Lysines, arginines and small polar side chains are well served by water, and a binder that covers them must compensate for the water it displaces. This was the problem posed by a patch of helices and loops on a Fur family transcriptional regulator from Lactobacillaceae.

The target sequence: MDKSPIAIAVKILKANGYKITRQRQSLLELLAQSGDRYLELTELDRLMRLQFPKMSHNTIYRNVKEFAALGIVEENQNENDGKTEVKLDCNEQHAHHHHFICNQCGKVQELKMCPLSFFSDQLPGAEITGHHFELYGICAECAKKVHA

The starting minibinder, of 69 residues: PSFKERRKLLLERVDIALKEAGFDKEANSFIRVAKNYDESEIEDFIEAYKMDGETEVAEILKKLWEKLR

The two are predicted to dock like this:
Amino acid sequence: MDKSPIAIAVKILKANGYKITRQRQSLLELLAQSGDRYLELTELDRLMRLQFPKMSHNTIYRNVKEFAALGIVEENQNENDGKTEVKLDCNEQHAHHHHFICNQCGKVQELKMCPLSFFSDQLPGAEITGHHFELYGICAECAKKVHA
Amino acid sequence: PSFKERRKLLLERVDIALKEAGFDKEANSFIRVAKNYDESEIEDFIEAYKMDGETEVAEILKKLWEKLR
Repeated sequence: MDKSPIAIAVKILKANGYKITRQRQSLLELLAQSGDRYLELTELDRLMRLQFPKMSHNTIYRNVKEFAALGIVEENQNENDGKTEVKLDCNEQHAHHHHFICNQCGKVQELKMCPLSFFSDQLPGAEITGHHFELYGICAECAKKVHA
Repeated sequence: PSFKERRKLLLERVDIALKEAGFDKEANSFIRVAKNYDESEIEDFIEAYKMDGETEVAEILKKLWEKLR
């Protein structure tokens, strides 16, 4: 079982019709080198363009947006300086399914918080390999219609 | 013609050529993924098909791109 963040990201990209190009492999490797820390988007752009000088500035930002949409990276705005930061968010926790499902329109939204710590105290010594956690309700858009 | 125009023509021709060759899923994936790529990305993407062993798809893509470079 491949549990590395890069291996998980590669599976997600292939499942969505993407190829693992040299540019994408390098992007994943740079993100993985930062570990659990956020990397400034401008620094990522600079490092990528050292390896691929012909890559446009817009290309780096577009790839990051694609990875974020696929759940491979997490984007954040640093509260101290307002700079966009990214990190690889593709580990064994990504194989866990956390969904909010709207009962009115059927919208499915992935939830990023993992409740494993709440349950792990009940399973001392166990090795948990996955879970499903789903919330049901009314999304913000449908809630406006119901309360209008 | 500009790169954006050459890219648009490539996607249209890929749609036709790959589907005529029986590679409908590959055609749809290529078009969806590559629509906003820059030129270096397109070349890297086409090469990735060859590296994955999809040689017939790679040959079609290369021929179409060579005509538009």

All structures and binding effects described here were computed, and none was observed by experiment. Each variant was built on, and compared with, the current lead, the best design up to that point. Swaps always refer to the binder.

The first variant was N36→E + D38→S + D44→S. In the binder's loop, N36 had hydrogen-bonded through its backbone to target R62, and D38 to target S56 and T59; on helix 3, D44 had bonded to the backbone of target R22 and Q23. The swaps were predicted to leave the binder far less able to bind. No reliable pose emerged, and the blame could not be apportioned.

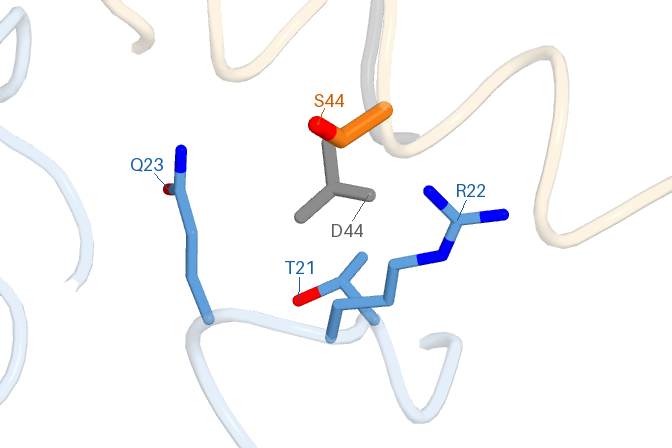
D44→S laid onto the earlier pose beside target T21, R22 and Q23, with the old side chain gray, the new one orange and target residues blue. Each close-up shows one of several predicted models, with close polar atoms joined by dashes; the discussion ignores those that don't recur across predictions.

F45→D replaced a helix 3 ring that had rested against target K19 and T21. The binder gained greatly in modelled affinity, and this variant became the current lead. The aspartate still touched K19 and added a salt bridge to target R24, so a carboxylate probably suited these basic neighbors better than a ring.

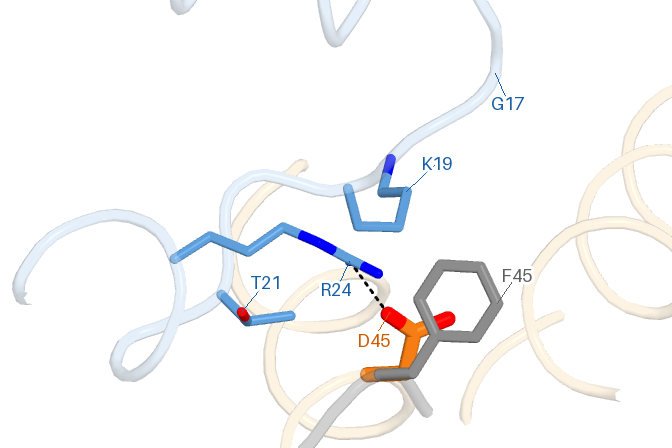
F45→D beside target G17, K19, T21 and R24.

D44→R reversed the charge of a residue that now also hydrogen-bonded to target T21 and formed a salt bridge with target R22. In a test, it would be expected to fall far behind the current lead. No dependable pose was found; arginine presumably repelled R22 and could not accept hydrogen bonds from the target backbone.

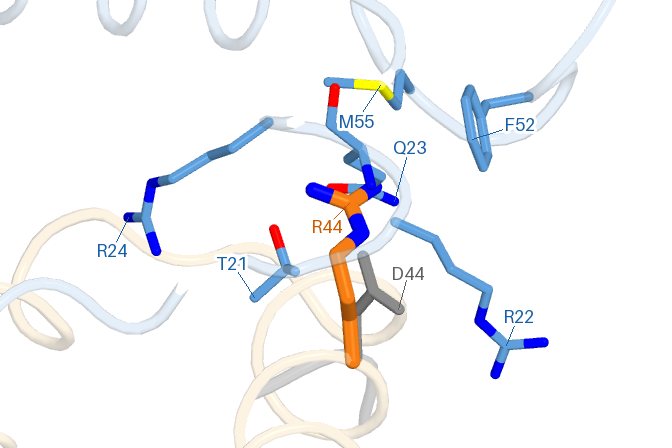
D44→R laid onto the earlier pose near target T21, R22, Q23 and R24.

E41→M changed a helix 3 glutamate that had touched target T59, paired with target R62 and hydrogen-bonded to target N63. The result was a large predicted loss of affinity. The binder's placement became uncertain, plausibly because methionine offered similar reach without the charge or hydrogen bonding.

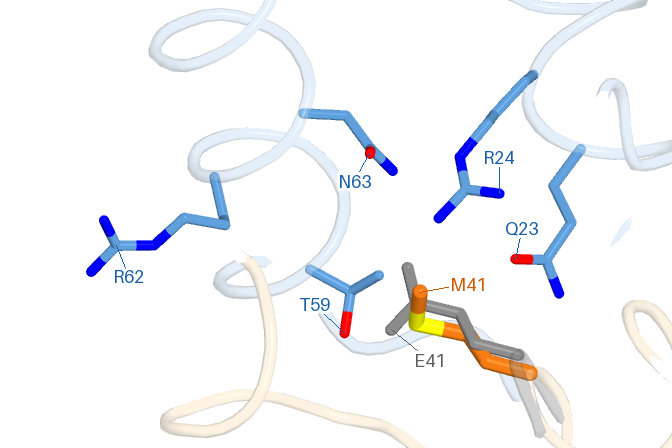
E41→M near target T59, R62 and N63.

N36→L altered the loop residue that lay against target R62 and bonded to it through the backbone. The swap was predicted to leave the binder about as able to bind, and was not kept. Both contacts survived, consistent with a main-chain bond that needed no particular side chain.

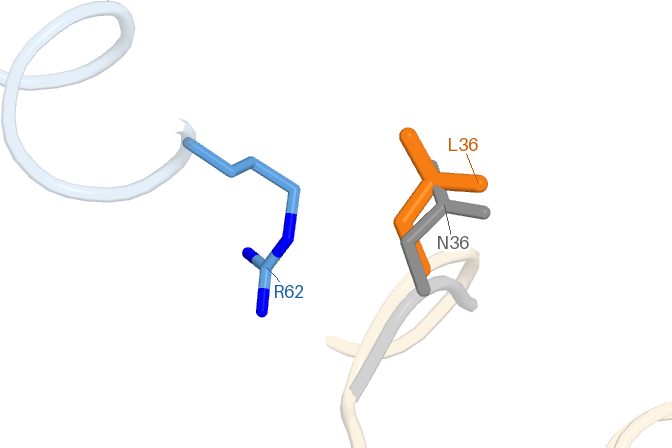
N36→L beside target R62.

In R32→A + D45→T + E47→K, R32 on helix 2 had bonded to the backbone of target N16, D45 had paired with target R24, and E47 had lacked a steady partner. The binder lost much of its computed affinity. The N16 and R24 links vanished, and binder D44 released the backbone of target R22 and Q23. Removing acids near a basic surface was a likely cause, though no swap was isolated.

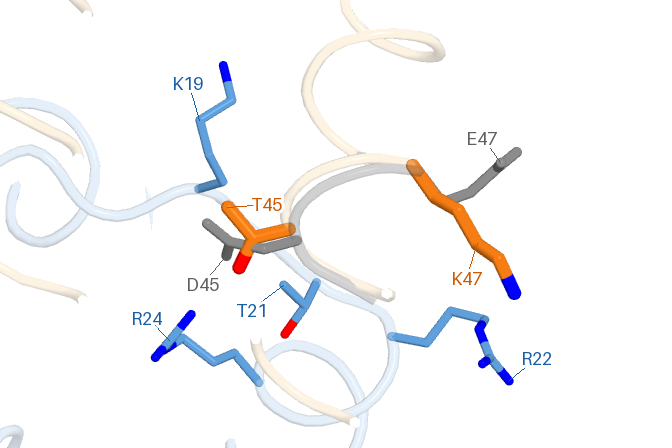
D45→T + E47→K near target K19, T21, R22 and R24.

E54→D shortened a loop acid paired with target K19. If tested, it would be expected to come out roughly level with the current lead, which stayed in place. The salt bridge persisted, perhaps because the flexible lysine could adjust.

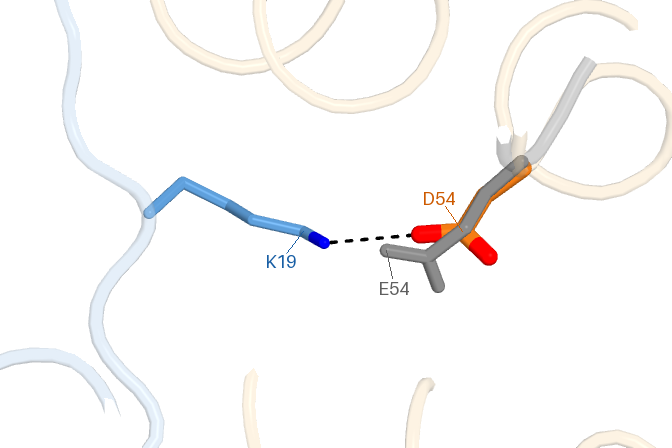
E54→D beside target K19.

Y37→F + A48→G + Y49→I changed a loop tyrosine hydrogen-bonded to target R24 and two helix 3 residues lying against target K19. A large loss of affinity was predicted. With no credible pose, the missing hydroxyl, poorer packing and a helix loosened by glycine all remained possible causes.

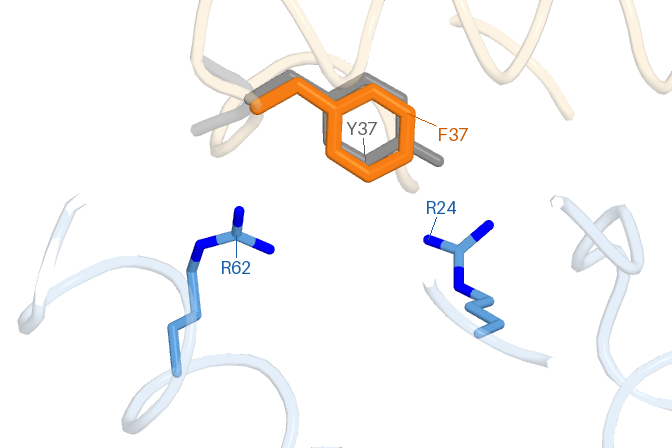
Y37→F laid onto the earlier pose beside target R24 and R62.

In D38→G + Y49→F + E54→Q, D38 had bonded to target T59, while Y49 had flanked target K19 and E54 had paired with it. The modelled binder was left far less able to bind. It found no settled position, possibly because two carboxylates had gone at once.

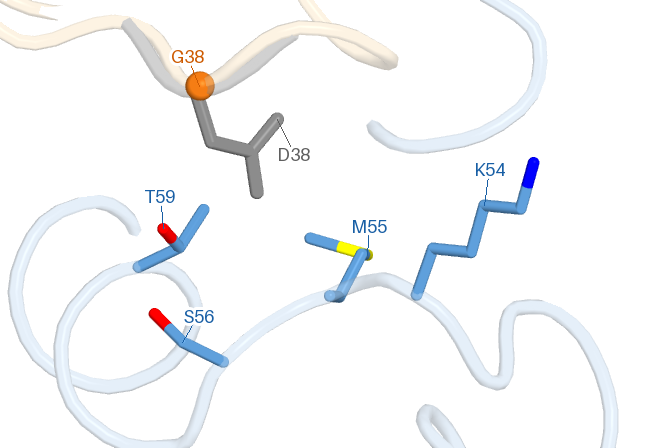
D38→G laid onto the earlier pose near target K54, M55, S56 and T59.

P1→M + L10→F + D44→E joined two positions without steady target contact to the aspartate that held target T21, R22 and Q23. The binder gained predicted affinity, and all three swaps entered the current lead. E44 kept the salt bridge and backbone bond to R22 and packed against it, though the bond to Q23 lapsed. Binder D38 gained hydrogen bonds to target S56, and binder S40 reached target K54. The longer acid may have improved the seating, but its share could not be separated.

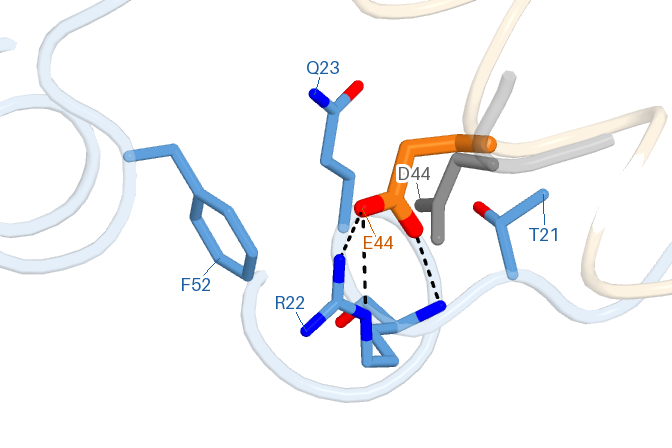
D44→E beside target T21, R22, Q23 and F52.

Y37→E put an acid in place of the tyrosine bonded to target R24. A test would be expected to place it far behind the current lead. A salt bridge to R24 formed, but binder D38 and S40 lost target S56 and K54, respectively. The new pairing may have pulled the loop out of position.

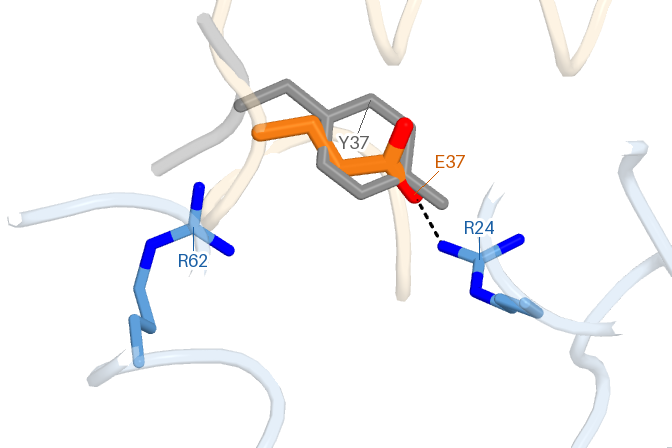
Y37→E beside target R24 and R62.

S40→A removed the hydroxyl of a helix 3 serine that had bonded to target Q23 and touched target K54. Predicted affinity fell. Alanine only grazed Q23, and binder D38 lost its bonds to target S56, suggesting that the serine had helped position the adjoining loop.

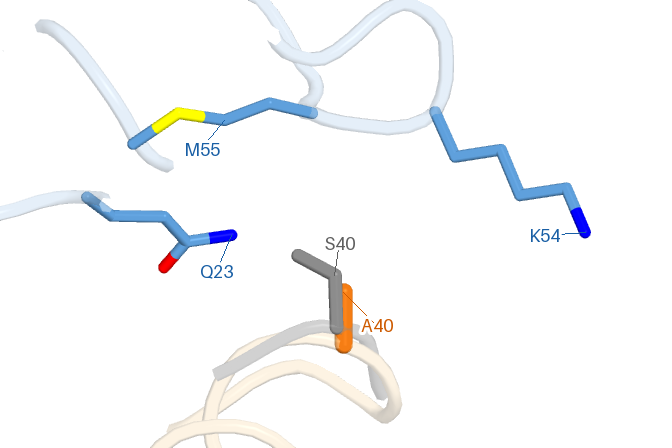
S40→A near target Q23, K54 and M55.

D52→N neutralized a helix 3 acid paired with target K19. The swap was predicted to leave the binder less able to bind. Asparagine scarcely met the lysine; since the two side chains were similar in shape, charge was the likely difference.

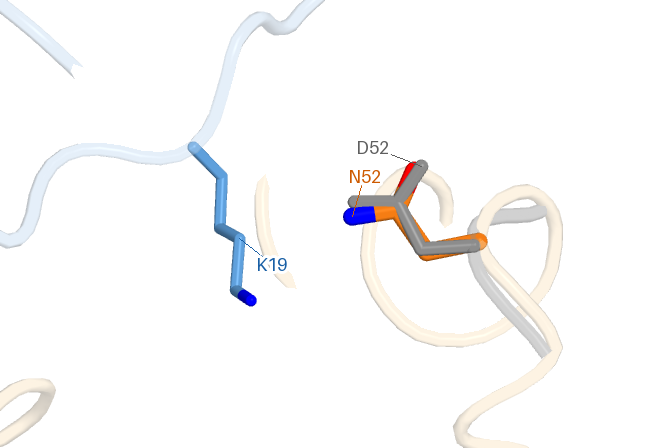
D52→N beside target K19.

A48→M + Y49→F + E54→A altered three neighbors of target K19, of which A48 had also touched target T21. The binder lost heavily in computed affinity. No trustworthy pose remained. Methionine might have crowded a tight space, and alanine could not form a salt bridge, but neither effect was examined alone.

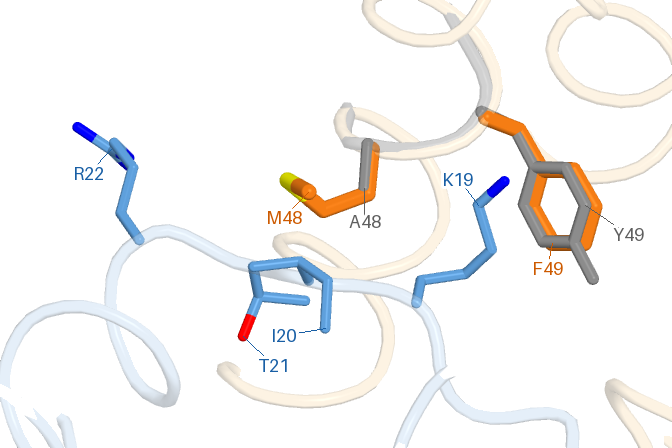
A48→M + Y49→F laid onto the earlier pose near target K19, I20, T21 and R22.

In N36→T + Y37→R + E41→L, N36 had engaged target R62, Y37 target R24, and E41 target T59, R62 and N63. If tested, the variant would be expected to trail the current lead by far. Its pose was unresolved; adding a cation and removing an acid beside the target's arginines probably made the surfaces less compatible.

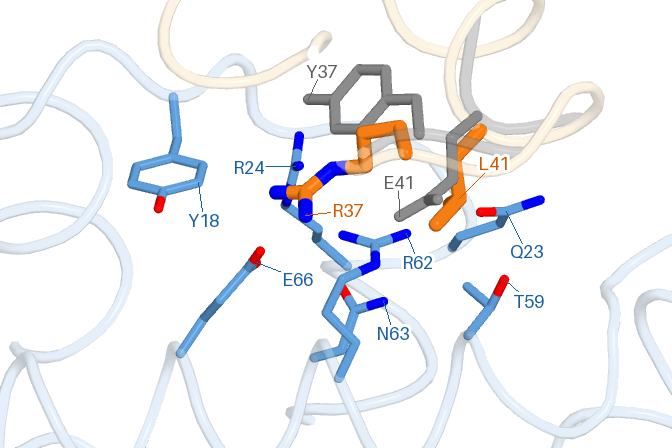
E41→L + Y37→R laid onto the earlier pose near target R24, T59, R62 and N63.

Y37→I + E44→M + D52→E changed the partners of target R24, R22 and K19, respectively. The prediction was a steep loss of affinity. The complex could not be modelled with confidence, though the loss of polar groups at binder positions 37 and 44 offered a plausible reason.

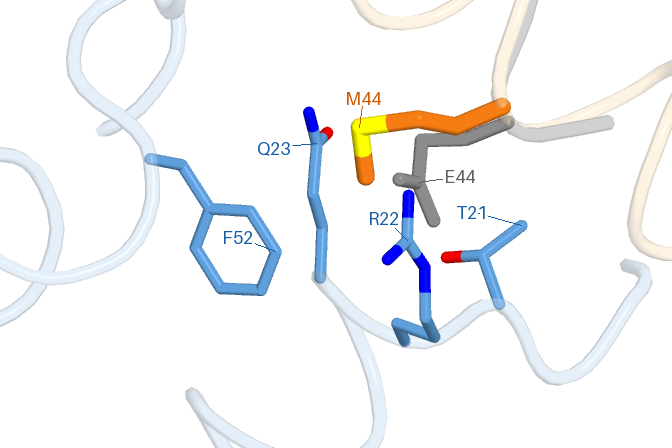
E44→M laid onto the earlier pose near target T21, R22, Q23 and F52.

E44→T shortened and neutralized the residue spanning target T21, R22 and Q23. It was predicted to leave the binder much less able to bind. Threonine touched T21 and bonded to Q23 but let go of R22, and the contacts with target S56 and K54 disappeared. Binder E47 paired with R22 instead, apparently a poor substitute for an acid at position 44.

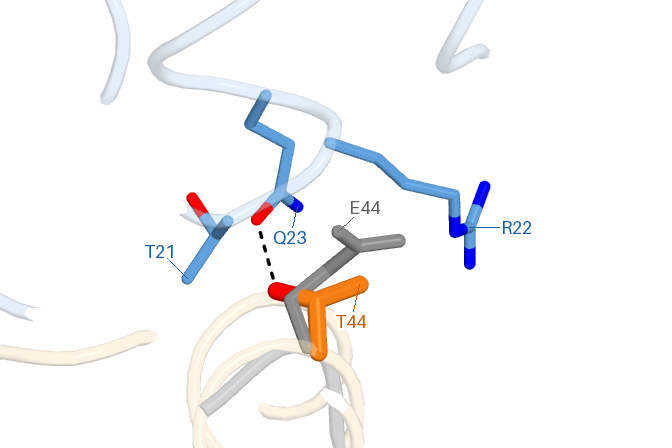
E44→T beside target T21, R22 and Q23, with the old binder laid onto the new pose.

Y37→E + E41→Y + E44→D replaced the respective partners of target R24, R62 and R22. The binder's modelled affinity dropped sharply. E37 hardly reached R24, Y41 lay against target Q23, M55 and T59 without polar bonds, and D44 touched only target T21. Aspartate had served at position 44 earlier, so its sparse contacts here probably reflected the accompanying swaps.

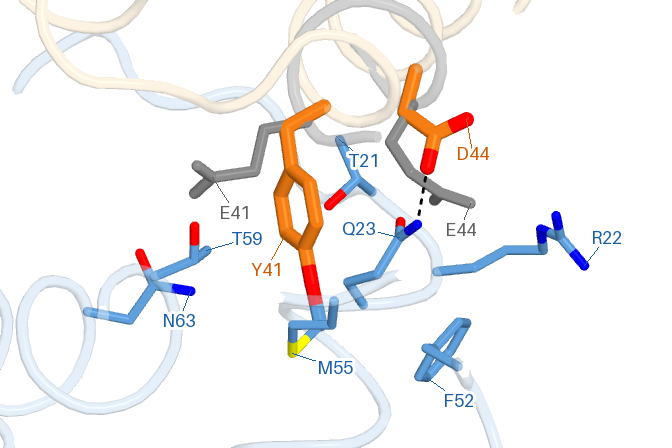
E41→Y + E44→D near target T21, R22, Q23, M55 and T59.

In N36→D + E44→S + D45→N, N36 had contacted target R62, while E44 and D45 had paired with target R22 and R24. In a test, the variant would be expected to land well behind the current lead. D36 preserved the R62 contacts, but S44 and N45 offered hydrogen bonds to target Q23 and R24 in place of salt bridges, and binder D38 and S40 also lost bonds. Neutral polar groups seemed unable to stand in for the adjacent acids.

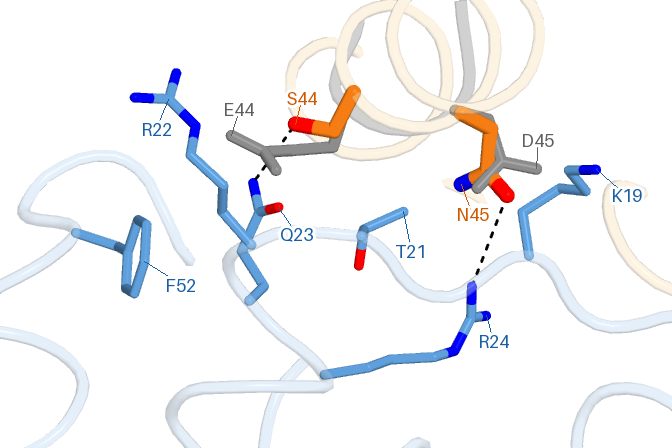
E44→S + D45→N near target K19, T21, R22, Q23 and R24.

The best design carried P1→M + L10→F + D44→E + F45→D. Its interface was modelled with confidence, and it was predicted to bind far better than the starting design.

Its sequence: MSFKERRKLFLERVDIALKEAGFDKEANSFIRVAKNYDESEIEEDIEAYKMDGETEVAEILKKLWEKLR

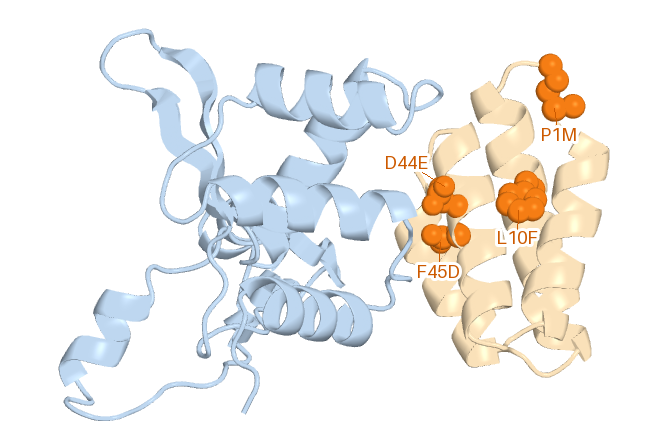
The whole final complex, with the target pale blue, the binder pale orange and the side chains that differ from the start as orange spheres.

The predictions favored a binder whose third helix presented acids to particular basic residues of the target: E41 to R62, E44 to R22, D45 to R24 and D52 to K19. Either acid served at binder position 54, also facing K19. Binder Y37 and S40 did best with their hydroxyls bonded to target R24 and Q23, whereas position 36, bonding through its backbone, tolerated leucine. Binder R32, D38, A48 and Y49 appeared worth keeping, although they were changed only in combinations. The predictions disfavored neutralizing the acids at 41, 44 and 52, placing a cation at 44, and leaving a phenyl ring at 45. They also disfavored an extra acid at 37, suggesting that negative charge helped only where it fitted without disturbing the neighboring contacts.